A binder for this site on phenylpyruvate tautomerase PptA from Actinomycetota has to cover a low, greasy stretch of helix, made of alanines and valines, while accommodating the arginines and acidic side chains around it. Burying the hydrophobic surface is favourable, but burying the neighbouring charges without partners is costly.

The target sequence was: MPKTLVEVRRSYAADSARQILDAVHEALVAAFRIPREDRGVRLIAHAPERFDPPDGLAPPESYTLVTIDCFAGRSLDAKRRLYAEIAVRLAVAGIPRGHVSVILREIPLENWGTTAGVPAADADLGFAVEV

The starting design, a 66-residue minibinder, was: REELSEEELFERYYEEFLDEFRENYDPDIDEYGFLLYRDGYVLVFFIEVNEDGSYDIDFNYFRDER

This is the structural model for those sequences.
């Protein structure tokens, strides 16, 4: 059920943008053991003057911010796997690990409105959250 | 559960990472990451290719607690 936003400072061709989104999605599959069909990734490209990179990053154009909203309850070990998987897979896509920031936001189930119009806390989940 | 030192893990798996790097080498990519799940560890290698063709290798590891 994770929902992921990838924010970048440059325009990417369609196949490069897909490669970036595939990298992040497959990292979630590998690290959090979600079903592969549970894909919730999107990419926003900002004009460079509207998205500050970290100080000292050179060259800054490939800076990539990955923000992941997920159910609370994942273990620290699962999060370590996720950060390593994202770093490795984005490097293959040409984005060095020094250019990648990852923010993981754990959402209590009561704060997650499902597509059925109820909180996830009231829903019967199809799988256990891995710890 | 087998406990291995950083040196033992590096020496045991270094050639496997080198083989992955050679198979996936693309001169337009400056940094390569390889990740393996072995012996109850997550093993992470990064290989950075310098302008002179030499490699800088960074190795990290942590327990794969499941």
């Amino acid at each position: 059920m994770p929902k992921t936003l990838v924010e970048v400072r440059r325009s990417y061709a369609a196949d490069s943008a897909r490669q970036i989104l595939d990298a992040v999605h497959e990292a979630l599959v590998a690290a959090f053991r979600i079903p592969r069909e549970d894909r919730g990734v999107r990419l926003i490209a900002h004009a460079p003057e509207r998205f500050d990179p970290p100080d000292g990053l050179a060259p800054p154009e490939s800076y990539t911010l990955v923000t992941i909203d997920c159910f609370a309850g994942r273990s620290l070990d699962a999060k370590r796997r996720l950060y390593a998987e994202i770093a490795v897979r984005l490097a293959v896509a040409g984005i060095p690990r020094g250019h990648v920031s990852v923010i993981l936001r754990e959402i209590p189930l009561e704060n997650w409105g499902t597509t059925a119009g109820v909180p996830a806390a009231d829903a019967d989940l199809g799988f256990a959250v891995e710890v | 559960r087998e406990e291995l030192s950083e040196e033992e893990l590096f020496e045991r798996y270094y050639e496997e990472f080198l083989d992955e790097f050679r198979e996936n080498y693309d001169p337009d990519i400056d940094e390569y990451g390889f990740l393996l799940y072995r012996d109850g560890y997550v093993l992470v290698f990064f290989i950075e290719v310098n302008e002179d063709g030499s490699y800088d290798i960074d190795f990290n590891y942590f327990r794969d607690e499941r």

All structures and binding changes described here were computed rather than measured in the lab.

The binder presented three strands to the site. Its L35 and F46 lay against the helix around target V88, its E31 and D58 formed salt bridges with target R97, and its Y37, V42, F62 and D64 gathered around target R81. Each round mutated the running best, initially this design.

In round 1, the sequence containing F46M+R66E was predicted to bind far more loosely. Binder F46 had rested on target A87, V88 and R97, while R66 sat near the like-charged target R33. The variant could not be placed reliably. Losing the ring may have outweighed any relief of repulsion, though the two effects were not separated.

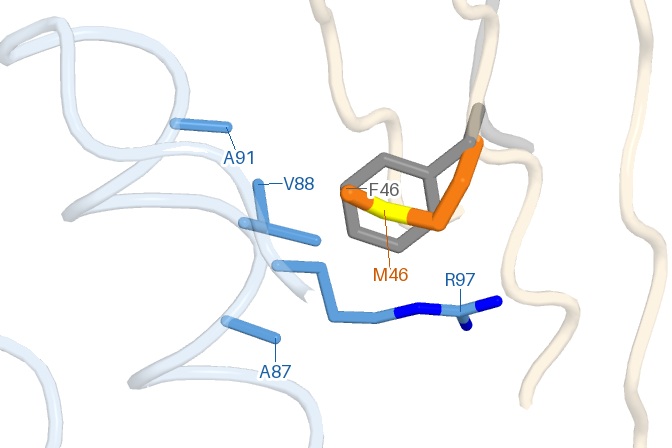
F46M is shown with the old side chain in gray, the new one in orange, and target A87, V88, A91 and R97 in blue. Throughout, dashed lines are the polar contacts of just the one model drawn; the text counts only contacts that most of the models share.

With L35I+F46L+F62M+R66F in place in round 2, the binder was expected to bind far worse. No dependable complex emerged. Binder positions 35, 46 and 62 all stayed hydrophobic, which hinted that shape mattered as well as greasiness.

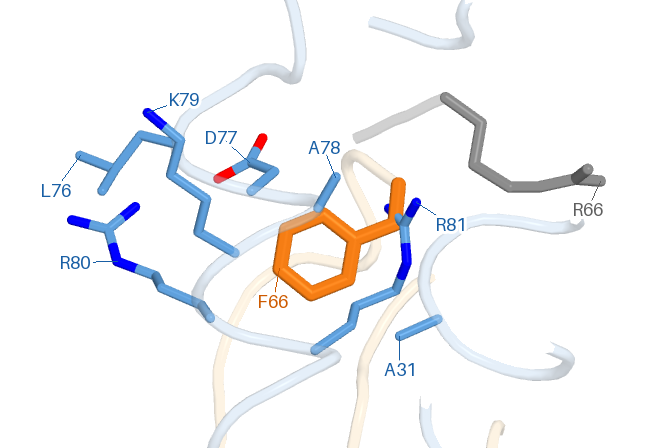
R66F is overlaid on the earlier pose, near target A31 and L76 through R81.

When the binder carried G33Y+F46M+D58Q+F62D in round 3, its predicted affinity fell sharply. Its position became uncertain, but the mutations had removed two contacting rings and a charge paired with target R97. They also put a large ring where binder G33 had only grazed the helix.

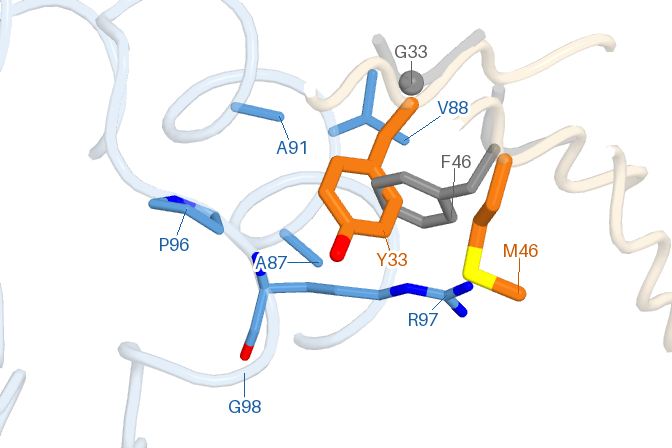
G33Y+F46M is overlaid on the earlier pose, near target V88, A91, P96 and R97.

Under V44Y+D58Y+F62Y+R66E in round 4, the modelled interaction was strongly disfavoured. With no trustworthy arrangement to inspect, possible causes included loss of the salt bridge from binder D58 and crowding at position 44, which faced target A84 and V88.

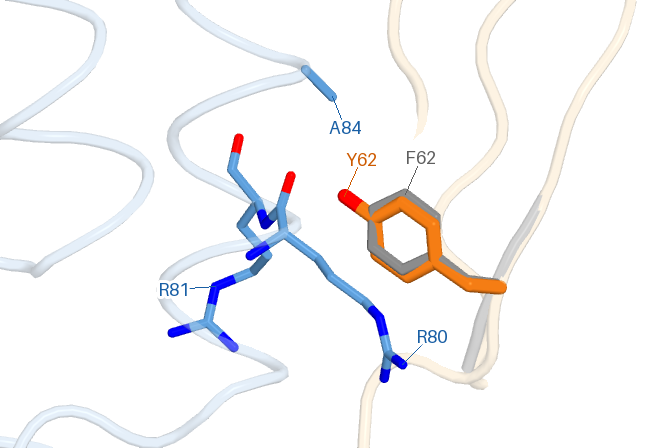
F62Y is overlaid on the earlier pose, beside target R80, R81 and A84.

Round 5 tested L35Q+Y37L+F46Y+D58E, and the computed verdict was a large loss. The binder found no convincing seat. Glutamine brought a polar amide to a position facing target A84 and V88, and leucine could not reproduce the hydrogen bond from binder Y37 to target E85. Either could have contributed.

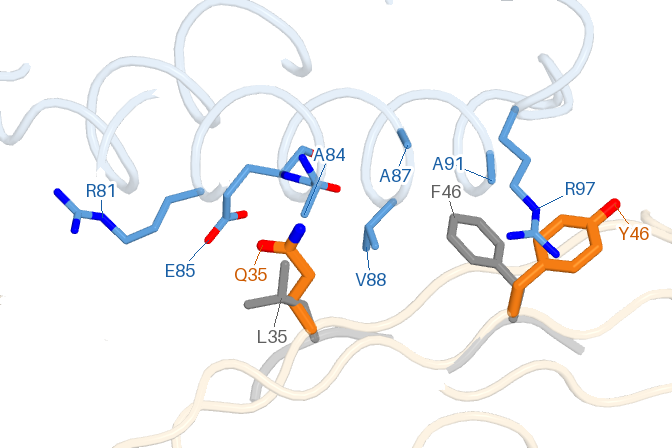
L35Q+F46Y is overlaid on the earlier pose, near target A84, E85, V88 and R97.

In round 6, the sequence containing V44W+F46V was predicted to bind much more weakly. This moved aromatic bulk along the binder's second strand and left the docking unresolved. Tryptophan at 44 apparently could not stand in for the ring at 46.

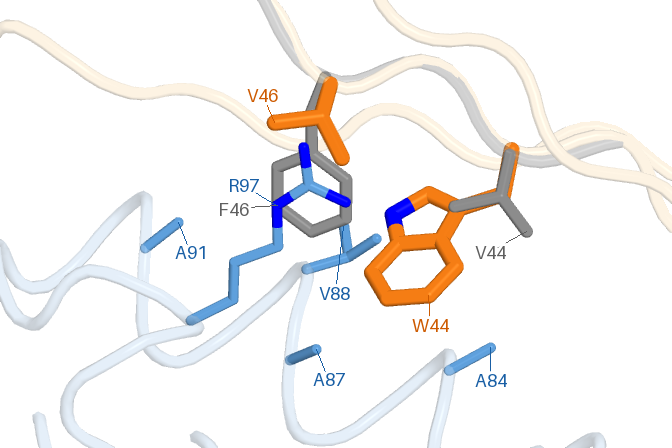
V44W+F46V is overlaid on the earlier pose, near target A84, A87, V88 and R97.

With F34L+L35V in place in round 7, the binder was expected to bind far better, and it became the running best. Binder V35 touched target A84, E85 and V88 as leucine had, and position 34 still only brushed target V88. The contact changes lay elsewhere: binder I29 gained target G94, Y32 gained target V92, and V44 took over target A84 from F62. The shorter, strand-favouring valine may have let the sheet settle against the helix, although neither mutation was tested alone.

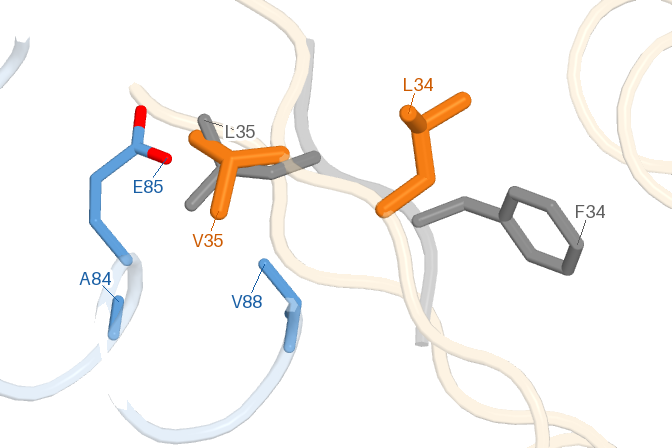
F34L+L35V is shown beside target A84, E85 and V88.

When the binder carried E31Y+F46W in round 8, its predicted affinity fell. Binder E31 had held target R97 through both a salt bridge and a hydrogen bond to its backbone. Tyrosine traded these for contact with target I95 and a hydrogen bond to the backbone of target G94. Binder W46 reached target A91, while D58 stopped resting against target R97. The added contacts seemingly did not repay the weaker hold on that arginine.

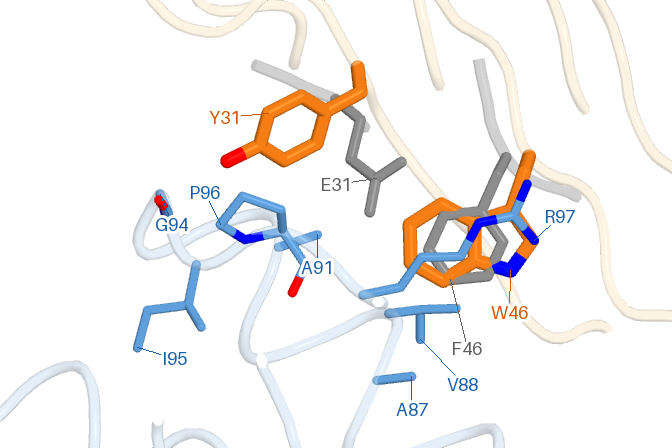
E31Y+F46W is shown with target A87, V88, A91 and G94 through R97.

Under E3T+Y25R+D56E+R66Q in round 9, the modelled interaction was favoured, and all four mutations entered the running best. Glutamine removed a positive charge near target R33 and hydrogen-bonded to that residue through its own backbone, although binder E31 lost contact with target P96. Relief of repulsion was a plausible cause. The other three positions made no lasting target contact, but indirect contributions remained possible.

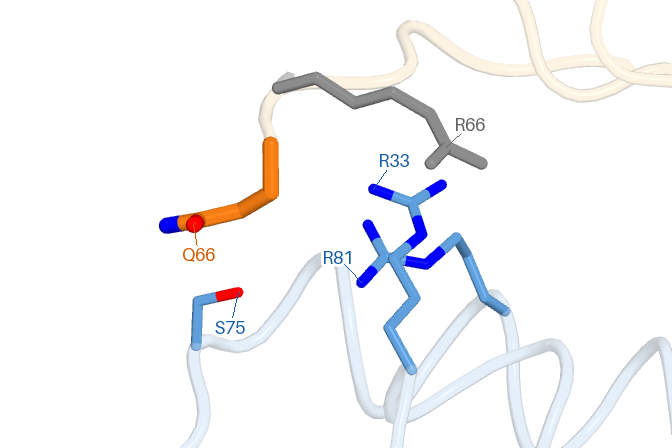
R66Q is shown with target R33, S75 and R81.

Round 10 tested E31D+L34F+F46D+F62Y, and the computed verdict was a heavy loss. No reliable complex was found. Aspartate shortened the reach of binder position 31 toward target R97, and at 46 it replaced a ring lying on hydrophobic surface with a charge, probably an expensive one to bury.

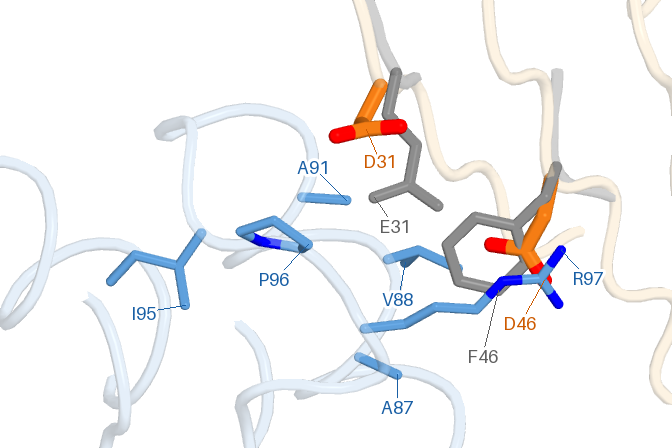
E31D+F46D is overlaid on the earlier pose, near target A87, V88, A91 and R97.

In round 11, the sequence containing I29L+F62W was predicted to bind about as tightly, leaving the running best unchanged. Binder L29 kept the contact with target G94, while W62 kept target R80 but lost target R81. Both swaps preserved side-chain character, which may explain why the pair was tolerated.

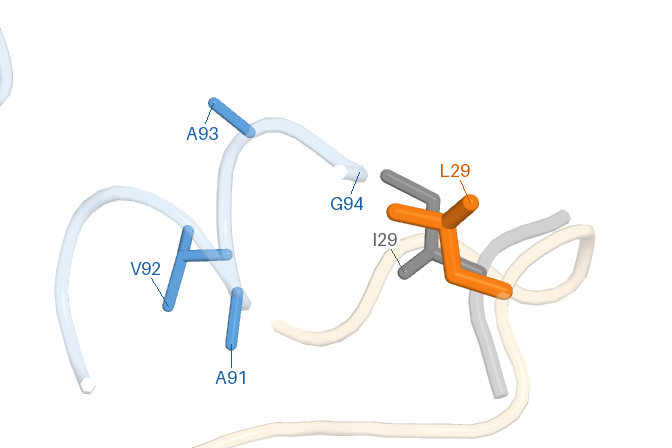
I29L is shown beside target A91, V92, A93 and G94.

With D30T+F46W in place in round 12, the binder was expected to bind worse. Binder position 30 had no persistent contact in either form, and W46 touched the same target residues as phenylalanine. However, binder I29, E31 and Y32 lost their contacts with target G94, A91 and V92, respectively, even as E31 moved against target R97. The larger ring may have nudged this edge of the binder away.

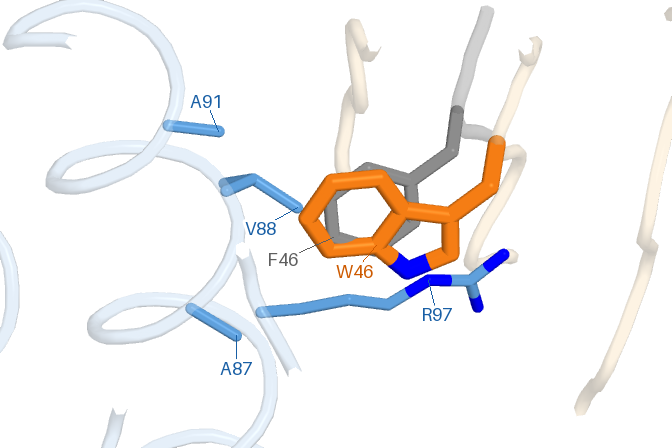
F46W is shown with target A87, V88, A91 and R97.

When the binder carried G33W+E65H in round 13, its predicted affinity dropped steeply. Binder G33 had skimmed target V88 and V92, and E65 had touched target D77. The variant had no well-defined placement, perhaps because tryptophan could not fit where glycine had let the strand approach the helix.

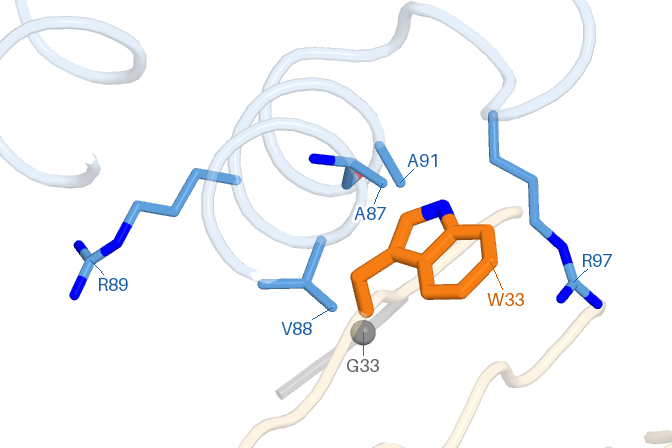
G33W is overlaid on the earlier pose, near target V88, R89, A91 and R97.

Under I29F+E48D in round 14, the modelled interaction was favoured, and the pair joined the running best. Binder F29 extended its contact from target G94 to target A93. D48 formed a salt bridge with target R97, whereas the longer glutamate had lacked a stable partner, and binder E31 settled against target P96 and R97. Broader loop contact and a better-placed carboxylate could both have helped.

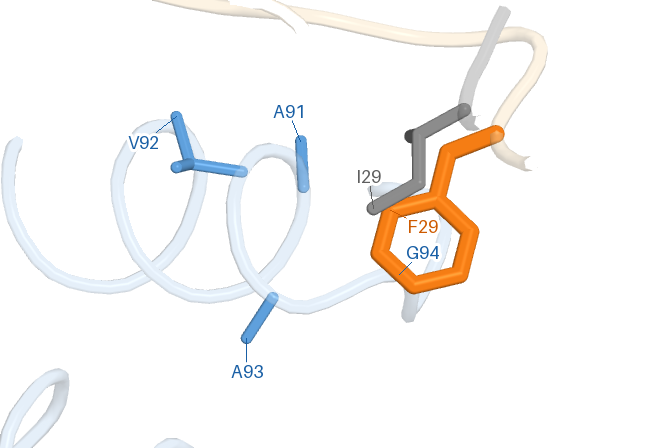
I29F is shown beside target A91, V92, A93 and G94.

Round 15 tested L34F+V35M+D48W+D58E, and the computed verdict was a large loss. The resulting geometry was too uncertain to read. The mutations had lengthened binder residue 35, removed one acid paired with target R97 and lengthened another, so both packing and charge pairing may have suffered.

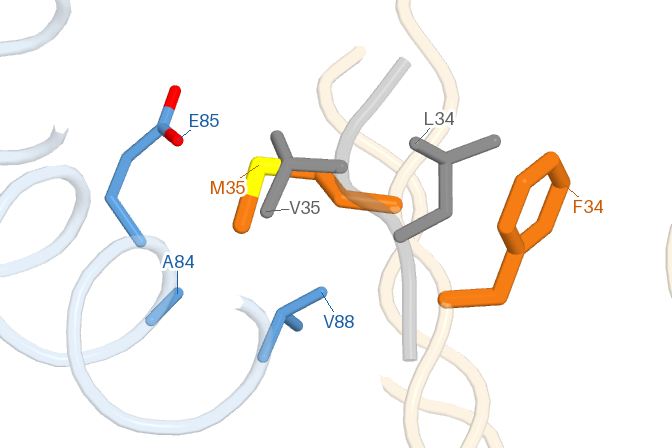
L34F+V35M is shown beside target A84, E85 and V88.

In round 16, the sequence containing V35L+F46W was predicted to bind far more loosely. Binder L35 kept valine's partners, W46 added target A91, and the Q66 backbone gained a hydrogen bond to target S75. Yet binder E31 no longer lay against target A91 and R97. The loss exceeded those in the earlier F46W rounds, suggesting a preference for valine at 35, although the backgrounds differed.

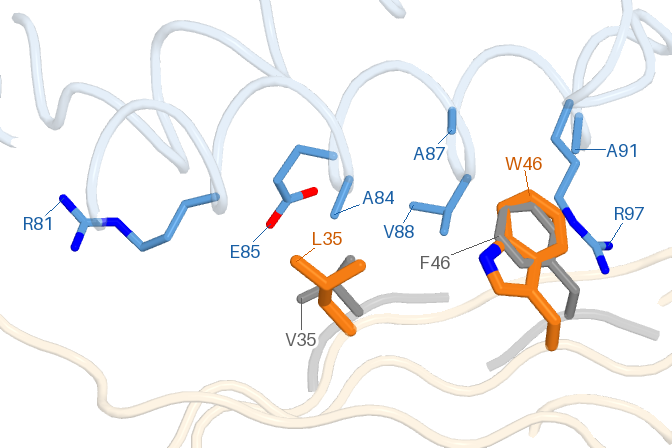
V35L+F46W is shown with target A84, E85, V88, A91 and R97.

With E31G+Y32E in place in round 17, the binder was expected to bind much worse. It could not be docked with any certainty. Glycine removed a side chain that engaged target A91, P96 and R97, and glutamate put a charge where binder Y32 had covered target V92, plausibly loosening this end of the strand.

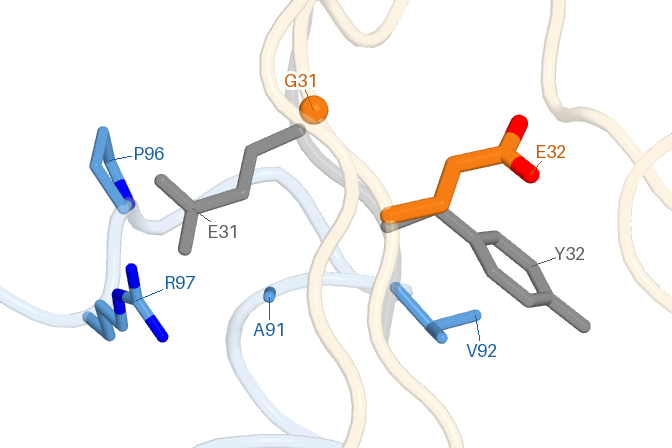
E31G+Y32E is shown with target A91, V92, P96 and R97.

When the binder carried G33N+D64E in round 18, its predicted affinity fell sharply. It adopted a different pose, in which N33 grazed target P96 and R97 instead of the helix around target V88. Binder E64 lacked the salt bridges that aspartate had made to target R33 and R81. Either added bulk at 33 or altered reach at 64 could have prompted the shift.

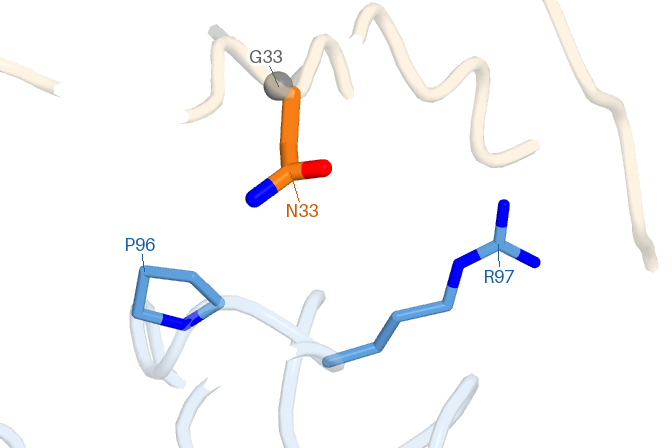
G33N is shown near target P96 and R97, with the old binder overlaid on the new pose.

The best design overall came from round 14 and was predicted to bind far better than the start. It carried E3T+Y25R+I29F+F34L+L35V+E48D+D56E+R66Q.

Its sequence was: RETLSEEELFERYYEEFLDEFRENRDPDFDEYGLVLYRDGYVLVFFIDVNEDGSYEIDFNYFRDEQ

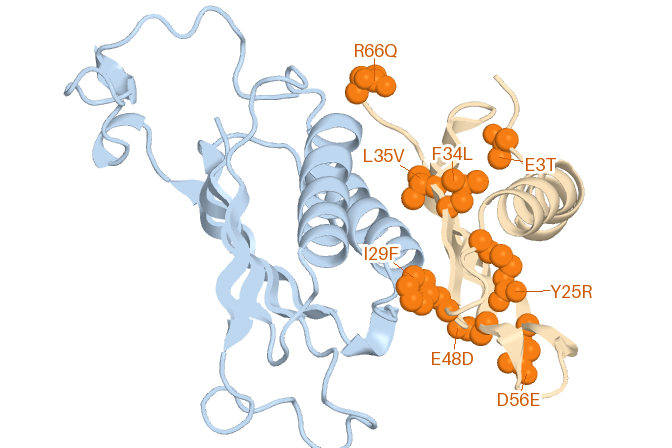
The whole final complex is shown with the target in pale blue, the binder in pale orange, and the side chains that differ from the start as orange spheres.

The predictions favoured a close-fitting hydrophobic face against the target helix from A84 to V92. On the binder, this meant glycine at 33, compact valines at 35 and 44, and phenylalanine at 46, with Y32 and F29 extending the contact toward target G94. Around that face, they favoured acids placed to meet the arginines: binder E31, D48 and D58 for target R97, and binder D64 for target R33 and R81, with a neutral residue at 66. Binder Y37, V42 and F62 covered target R81, and Y37 also hydrogen-bonded to target E85.

The changes to avoid were added bulk at binder positions 33, 35 and 44, replacement of F46, and removal of the acids around target R97. Because every round combined mutations, these predicted preferences were better supported as a pattern than for any single position.